A minibinder for a bacterial nucleotidyltransferase

We start with a 71-residue, three-helix minibinder lying against its target, a nucleotidyltransferase from Enterobacteriaceae. Every structure here is computed, and every change in binding is predicted rather than measured.

The target: MAQGAGLLKGANPTLIEWLDSPVVYQQDEETITALKAMVPKWFSPLRARWHYYSMARKNFRGYLQGDEVRLKKYFYVLRPLLAVRWVEAGKGVPPMRFAELLAGSELDAPLRAEIDELLERKQRAGEAEYGPRRPLLHAFIRAEQARGEIPPLLPDSREGDVKELDSLMYQTVMRRA

The starting design: QDDEDEKAFLRIKAFYLLIQLQELVARISKGKSDPDKEKKLAKLYEKIIKALETGDPDDVDDAYNLIFDLQ

In silico complex, binder last:
């Protein structure tokens, strides 16, 4: 697979300019403001919890079944599982930054040490590193999946306006085309 | 009815990721140019748009996992 060398040849001003183009990434301030106002009206702890739980199960089945696993894929499972716990604790929308999510999570010291070691290794060794399964992480993941089969009672609130959602969909997806 | 509500919720998650992408672009733009990160930002945007179009949980999951790689 041609990696790195092709990127260096393709890493030119055109790619950088394309990334910075308003057509590609920027949303106008009015659209971003409207999105920020709308999103919380639709936040449903029940639906969010279920979606994060399902994401963790899918990623565990897809990435962590071998005796050797790609180590960064642990975060594809841990992050949504910690998000499940965040929502179940009534803390609202889980933070996007993993450091904040981890800091707000109650984890025993051996488990936290394993996660910290993986974070350090990811920075040092990069995204492609494989290693043996981590028994402590697998035990945690399996326990959380089993516990999550029977979720606690959570609100399924929805205050959002479908017409507002449709308008922003048009502005963001259809009009830009 | 329930399918429509679930699809709407998933599109809201995709919009949440679009807000997060805007913040991420601003942060990365302040640093030195990094073509690998810029390529991943372009891919993230495409995945968010796909998730908005489909309202499909697999598309939202793809975007979510990719945004982690950029944090």
């Amino acid at each position: 697979m041609a990696q790195g060398a092709g990127l260096l040849k393709g890493a030119n001003p055109t790619l950088i300019e394309w990334l910075d183009s308003p057509v590609v990434y920027q949303q106008d301030e009015e659209t971003i403001t409207a999105l920020k106002a709308m999103v919380p009206k639709w936040f449903s702890p029940l639906r969010a919890r279920w979606h994060y739980y399902s994401m963790a199960r899918k990623n565990f089945r897809g990435y962590l079944q071998g005796d050797e696993v790609r180590l960064k894929k642990y975060f594809y499972v841990l992050r949504p599982l910690l998000a499940v716990r965040w929502v179940e604790a009534g803390k609202g929308v889980p933070p996007m930054r993993f450091a904040e999510l981890l800091a707000g999570s109650e984890l025993d010291a051996p488990l936290r040490a394993e996660i910290d070691e993986l974070l350090e290794r990811k920075q040092r060794a990069g995204e492609a590193e494989y290693g043996p399964r981590r028994p402590l992480l697998h035990a945690f993941i399996r326990a959380e999946q089993a516990r999550g089969e029977i979720p606690p009672l959570l609100p399924d609130s929805r205050e959002g306006d479908v017409k507002e959602l449709d308008s922003l969909m048009y502005q963001t997806v259809m009009r830009r085309a | 009815q329930d399918d429509e509500d679930e699809k709407a919720f998933l599109r809201i998650k995709a919009f949440y990721l679009l807000i997060q992408l805007q913040e991420l672009v601003a942060r990365i733009s302040k640093g030195k140019s990094d073509p690998d990160k810029e390529k991943k930002l372009a891919k993230l945007y495409e995945k968010i748009i796909k998730a908005l179009e489909t309202g499909d949980p697999d598309d939202v999951d793809d975007a979510y996992n990719l945004i982690f790689d950029l944090q």

On the binder's first helix, Ile12 and Phe15 meet a hydrophobic patch around target Met38. On the second, Tyr45 rests against target Tyr25. On the third, Asp61 pairs with target Lys58, while Tyr64 and Phe68 lie against target Arg79. Each design is made from, and compared with, the running best, initially this one.

With L17F, Q20I and L41W, the binder is predicted to bind far less readily. Binder Leu17 and Gln20 originally touch target Met96, and Leu41 grazes target Leu19 and Tyr25. The mutant cannot be placed reliably, so crowding by the larger rings is only a guess.

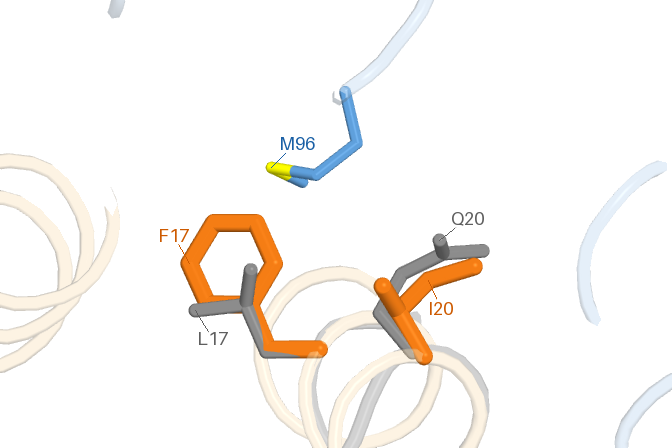
L17F and Q20I near target Met96, overlaid on the earlier pose, with old side chains gray, new ones orange and target residues blue. Here and below, any dashes link polar atoms that lie close in one sampled model; the description keeps to bonds found in a majority of the models.

Should E6D and N65V be adopted, we expect the target to be held more weakly. Binder Asp6 keeps the salt bridge to target Arg47. Val65 still touches target Tyr76 but cannot make asparagine's hydrogen bond to target Asn59, a plausible source of the loss.

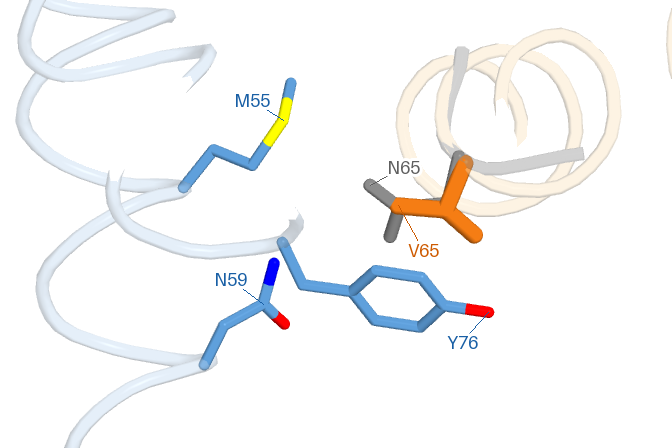
N65V beside target Met55, Asn59 and Tyr76.

With Q20D and I49V, the modelled grip is about the same. Binder Asp20 stays against target Met96, while the shorter Val49 lets go of target Arg176, suggesting that contact is dispensable. Neither mutation is kept.

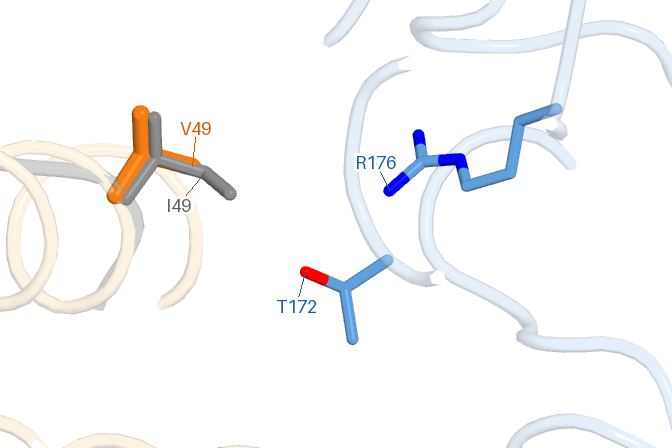
I49V beside target Thr172 and Arg176.

D61Y and F68L bring a large predicted loss of affinity. Binder Tyr61 still touches target His51 and Lys58, but without aspartate's hydrogen bond and salt bridge. Leu68 reaches target Tyr76 and Arg79, giving up the ring's contacts with target Phe75, Phe98 and Lys122. Either mutation could be responsible.

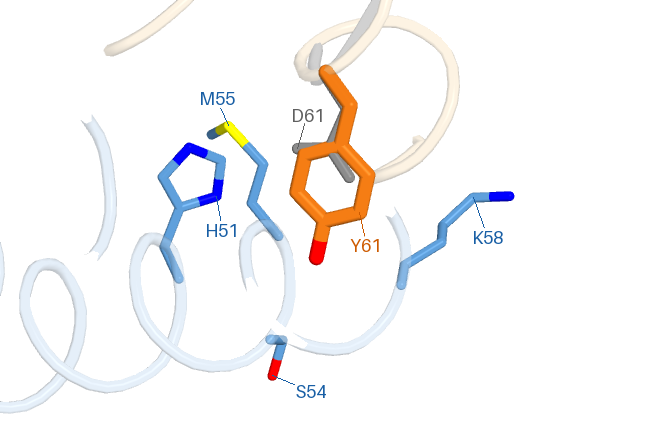
D61Y among target His51, Ser54, Met55 and Lys58.

With F9W and D58E, the binder is expected to bind less tightly. Its Trp9 trades target Ser44 for Phe43, and its Glu58 preserves the salt bridge to target Lys58. Binder Tyr16 also slips off target Val39, but these contacts offer no clear explanation.

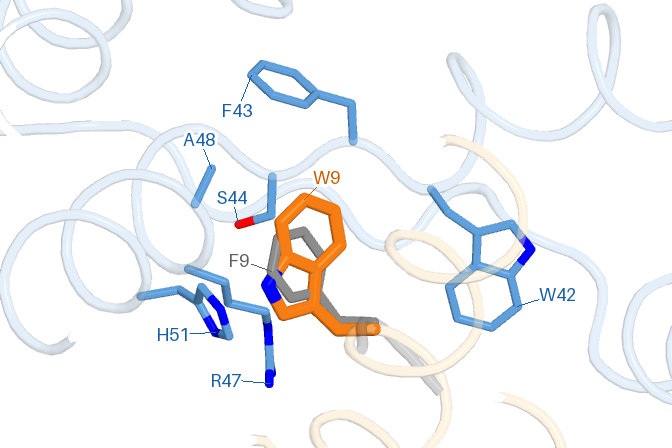
F9W near target Phe43, Ser44, Arg47 and Ala48.

The E38Q and L52M mutant looks, in the prediction, like a step backward. Binder residue 38 moves from target Leu19 to Pro22, and residue 52 leaves target Met169 and Val173 for Thr172. Binder Phe15 loses that same threonine, so methionine may be disturbing a fit that branched leucine supports.

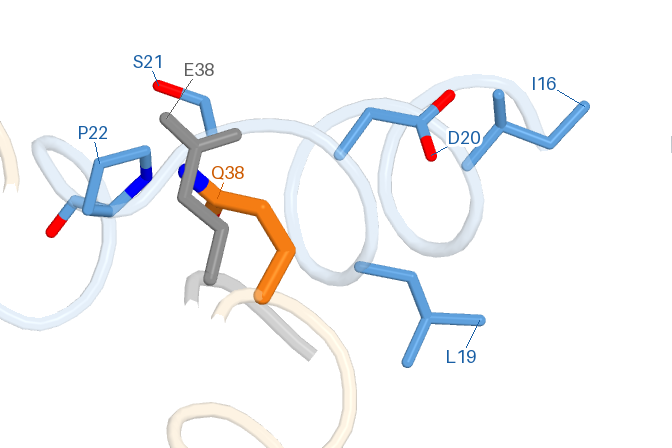
E38Q near target Leu19 and Pro22.

Given I12V, Y45F and Y64L, the binder is computed to bind far less readily. Its Val12 trades target Met38 for Leu165. Phe45, lacking a hydroxyl, loses the hydrogen bonds to target Arg176 and the Val24 backbone, and Leu64 no longer reaches target Tyr52 or Arg79. The binder also shifts as a whole, so we cannot single out a culprit.

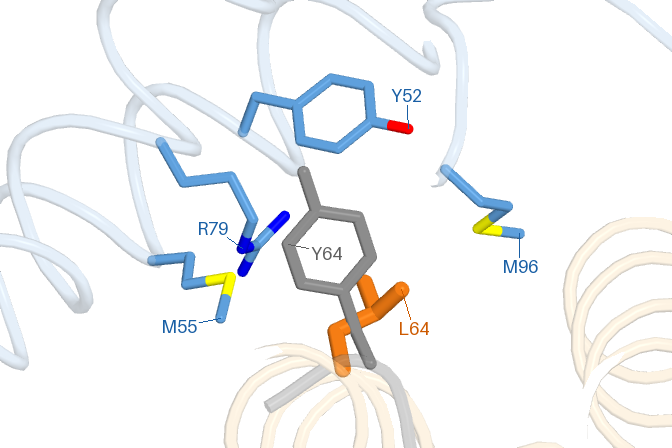
Y64L among target Tyr52, Met55, Arg79 and Met96.

If we make F15M, E23H and A42G, the predicted hold is much weaker. Binder Met15 keeps target Leu35, Leu165 and Met169 but loses Met38, Leu168 and Thr172, suggesting that a broad ring fills this patch better than a slender chain. His23 loses a faint contact with target Lys36, and the binder repositions. Gly42 gives up target Trp18, and glycine may also loosen the helix.

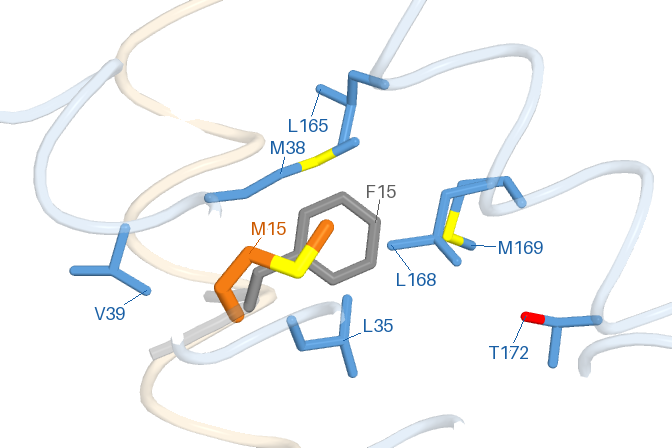
F15M among target Leu35, Met38, Leu165, Leu168, Met169 and Thr172.

With L41I, Y45H and E53K, the modelled binder grips worse. Its residue 41 remains marginal, and His45 keeps target Tyr25 but loses tyrosine's hydrogen bonds. Residue 53 leaves target Val173 for a salt bridge with target Asp20. The binder shifts and sheds first-helix contacts, which may outweigh the new charge pair.

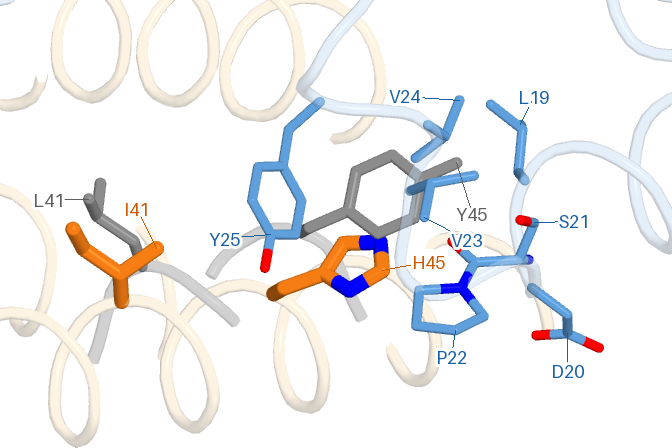
Y45H and L41I along the target stretch from Leu19 to Tyr25.

With I12V and L18Y, the binder is expected to bind more tightly. Its Val12 again trades target Met38 for Leu165. Where Leu18 only touches target Gln27, Tyr18 hydrogen-bonds to it and extends to target Leu35 and Thr172. A ring with a polar tip seems well suited to this edge of the hydrophobic patch, though neither mutation is tested alone. Both are carried forward as the running best.

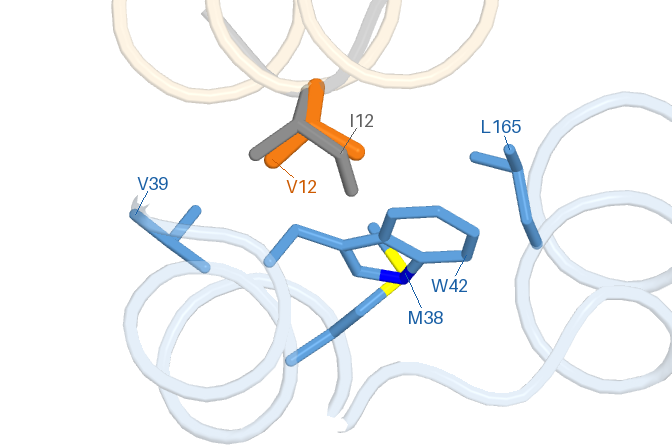
I12V among target Met38, Val39, Trp42 and Leu165.

The K13L, Q20T and R27E mutant looks like an improvement in predicted binding. Binder Leu13 stays against target His51, giving up lysine's hydrogen bond there and its contact with target Tyr52. Thr20 keeps target Met96. Binder Arg27 has no steady partner in the running best, whereas Glu27 forms a salt bridge with target Arg97. Matching that charge is an appealing explanation, but the three mutations share the credit, and all join the running best.

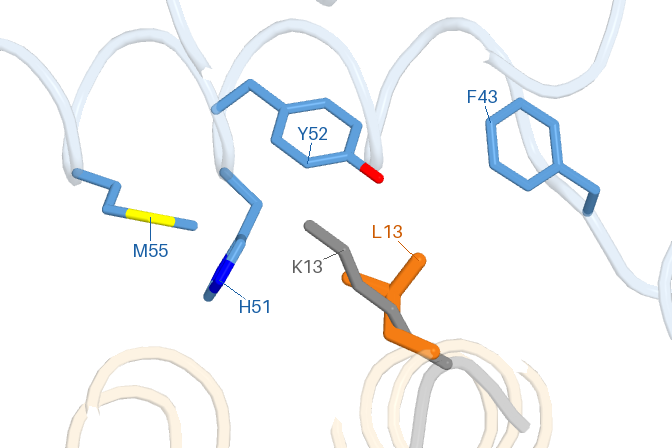
K13L near target Phe43, His51, Tyr52 and Met55.

Carrying R11K, Y16D and F68M, the binder is predicted to bind about as before. Its residue 11 still only brushes target Met169. Asp16 loses tyrosine's hydrogen bonds to the target backbone at Pro94 and Met96. Met68 keeps phenylalanine's neighbours and adds a backbone hydrogen bond to target Lys122. Gains and losses may cancel, and the running best stands.

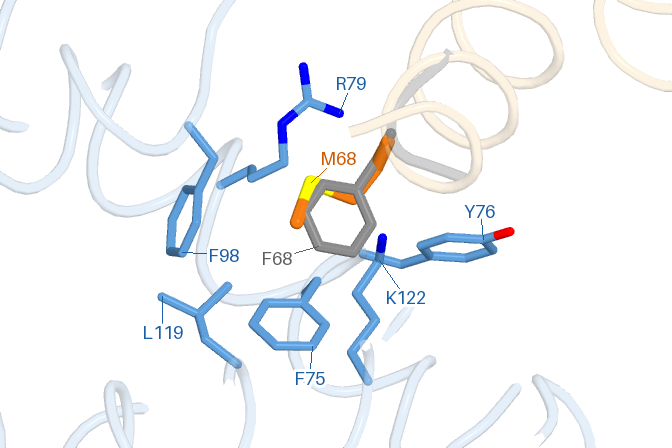
F68M among target Phe75, Arg79, Phe98 and Lys122.

Should we adopt E6Q and F68M, the computed hold is about equally tight. Binder Gln6 replaces the salt bridge to target Arg47 with a hydrogen bond. Met68 again covers the ring's site, so flexible methionine seems to reach where leucine does not. Neither mutation is carried forward.

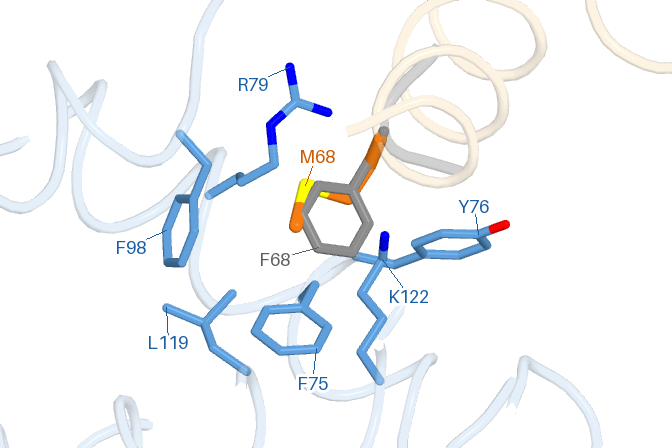
F68M with target Phe75, Tyr76, Arg79, Phe98, Leu119 and Lys122.

With Y16N, S29N and Y64N, the predicted grip is about the same. Binder Asn16 retains only target Val39. Asn64 loses target Tyr52 and Met96 but adds a side-chain hydrogen bond to target Arg79, and residue 29, previously unengaged, bonds to target Gln26. These polar contacts may offset the missing rings. We stay with the running best.

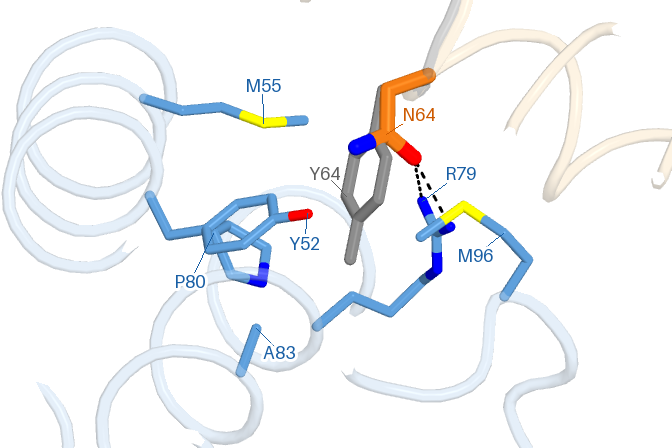
Y64N near target Tyr52, Met55, Arg79 and Met96.

For S29R and Y45F, the prediction is little change in affinity. Binder Arg29 gains a hydrogen bond to the backbone of target Val24, while Phe45 leaves target Tyr25 and Arg176 for that same valine. Binder Phe15 loses target Met38 and Thr172, perhaps cancelling any gain, and the mutations are not kept.

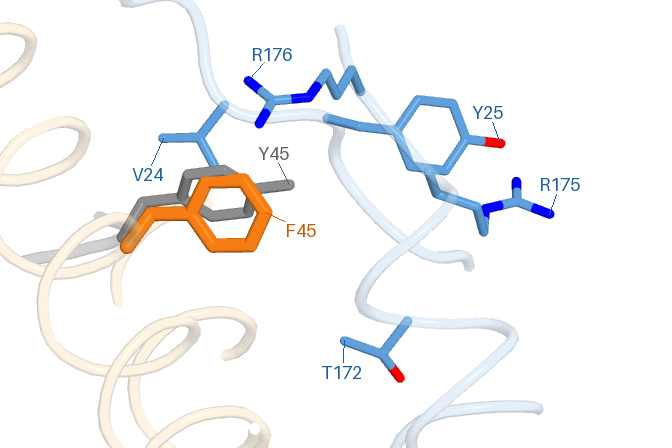
Y45F near target Val24, Tyr25 and Arg176.

With L24F, E38I and D61Q, the binder is expected to bind about as tightly. Its Phe24 leans more fully on target Arg97, and residue 38 moves from target Trp18 to Asp20 and Pro22. Gln61 loses the salt bridge to target Lys58 and hydrogen-bonds to target Asn59 instead of His51, so that charge pair appears replaceable. The running best is unchanged.

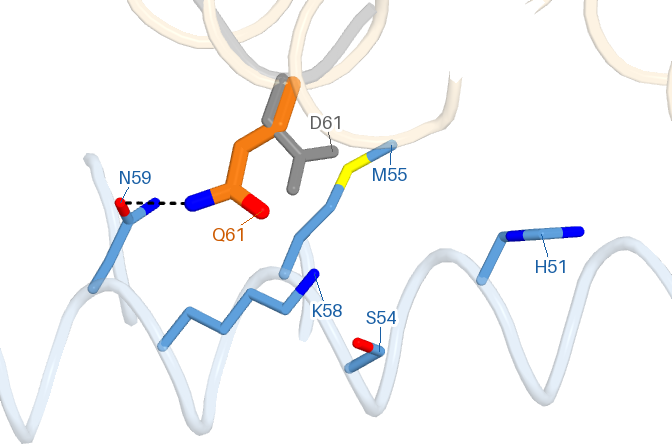
D61Q near target His51, Met55, Lys58 and Asn59.

The best design overall, then, carries I12V, K13L, L18Y, Q20T and R27E. It is predicted to bind far better than the start, with a confidently modelled interface.

Its sequence: QDDEDEKAFLRVLAFYLYITLQELVAEISKGKSDPDKEKKLAKLYEKIIKALETGDPDDVDDAYNLIFDLQ

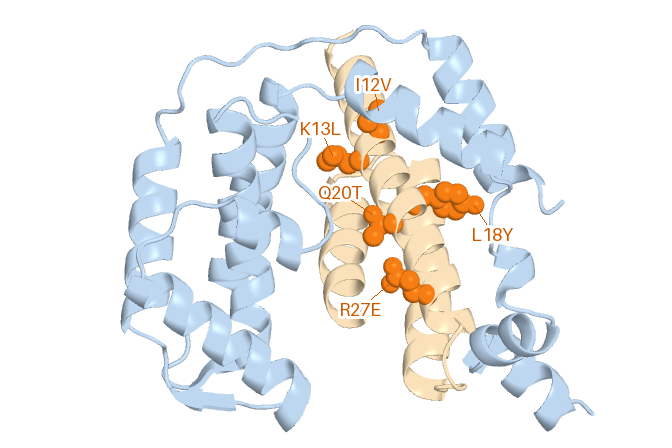
The final complex, with the target pale blue, the binder pale orange and the side chains that differ from the start as orange spheres.

So what does this target want? On the binder's first helix, the predictions favor Phe15 and a modest aliphatic residue at 12 in the hydrophobic patch, Tyr18 linking that patch to target Gln27, and an acid at 27 facing target Arg97, alongside Leu13 and Thr20. On the second, they favor keeping Tyr45 and Leu52, although phenylalanine at 45 is tolerated in one setting. On the third, they favor hydrogen-bonding side chains, aspartate or glutamine at 61 and asparagine at 65, with phenylalanine or methionine at 68. The tyrosines at 16 and 64 appear replaceable when other polar contacts form.

The predictions disfavor designs that thin out the packing at binder positions 15 or 68, put glycine at 42, or add larger rings at 9, 17, 41 or 61. Because every mutation comes with companions, each of these preferences remains an inference.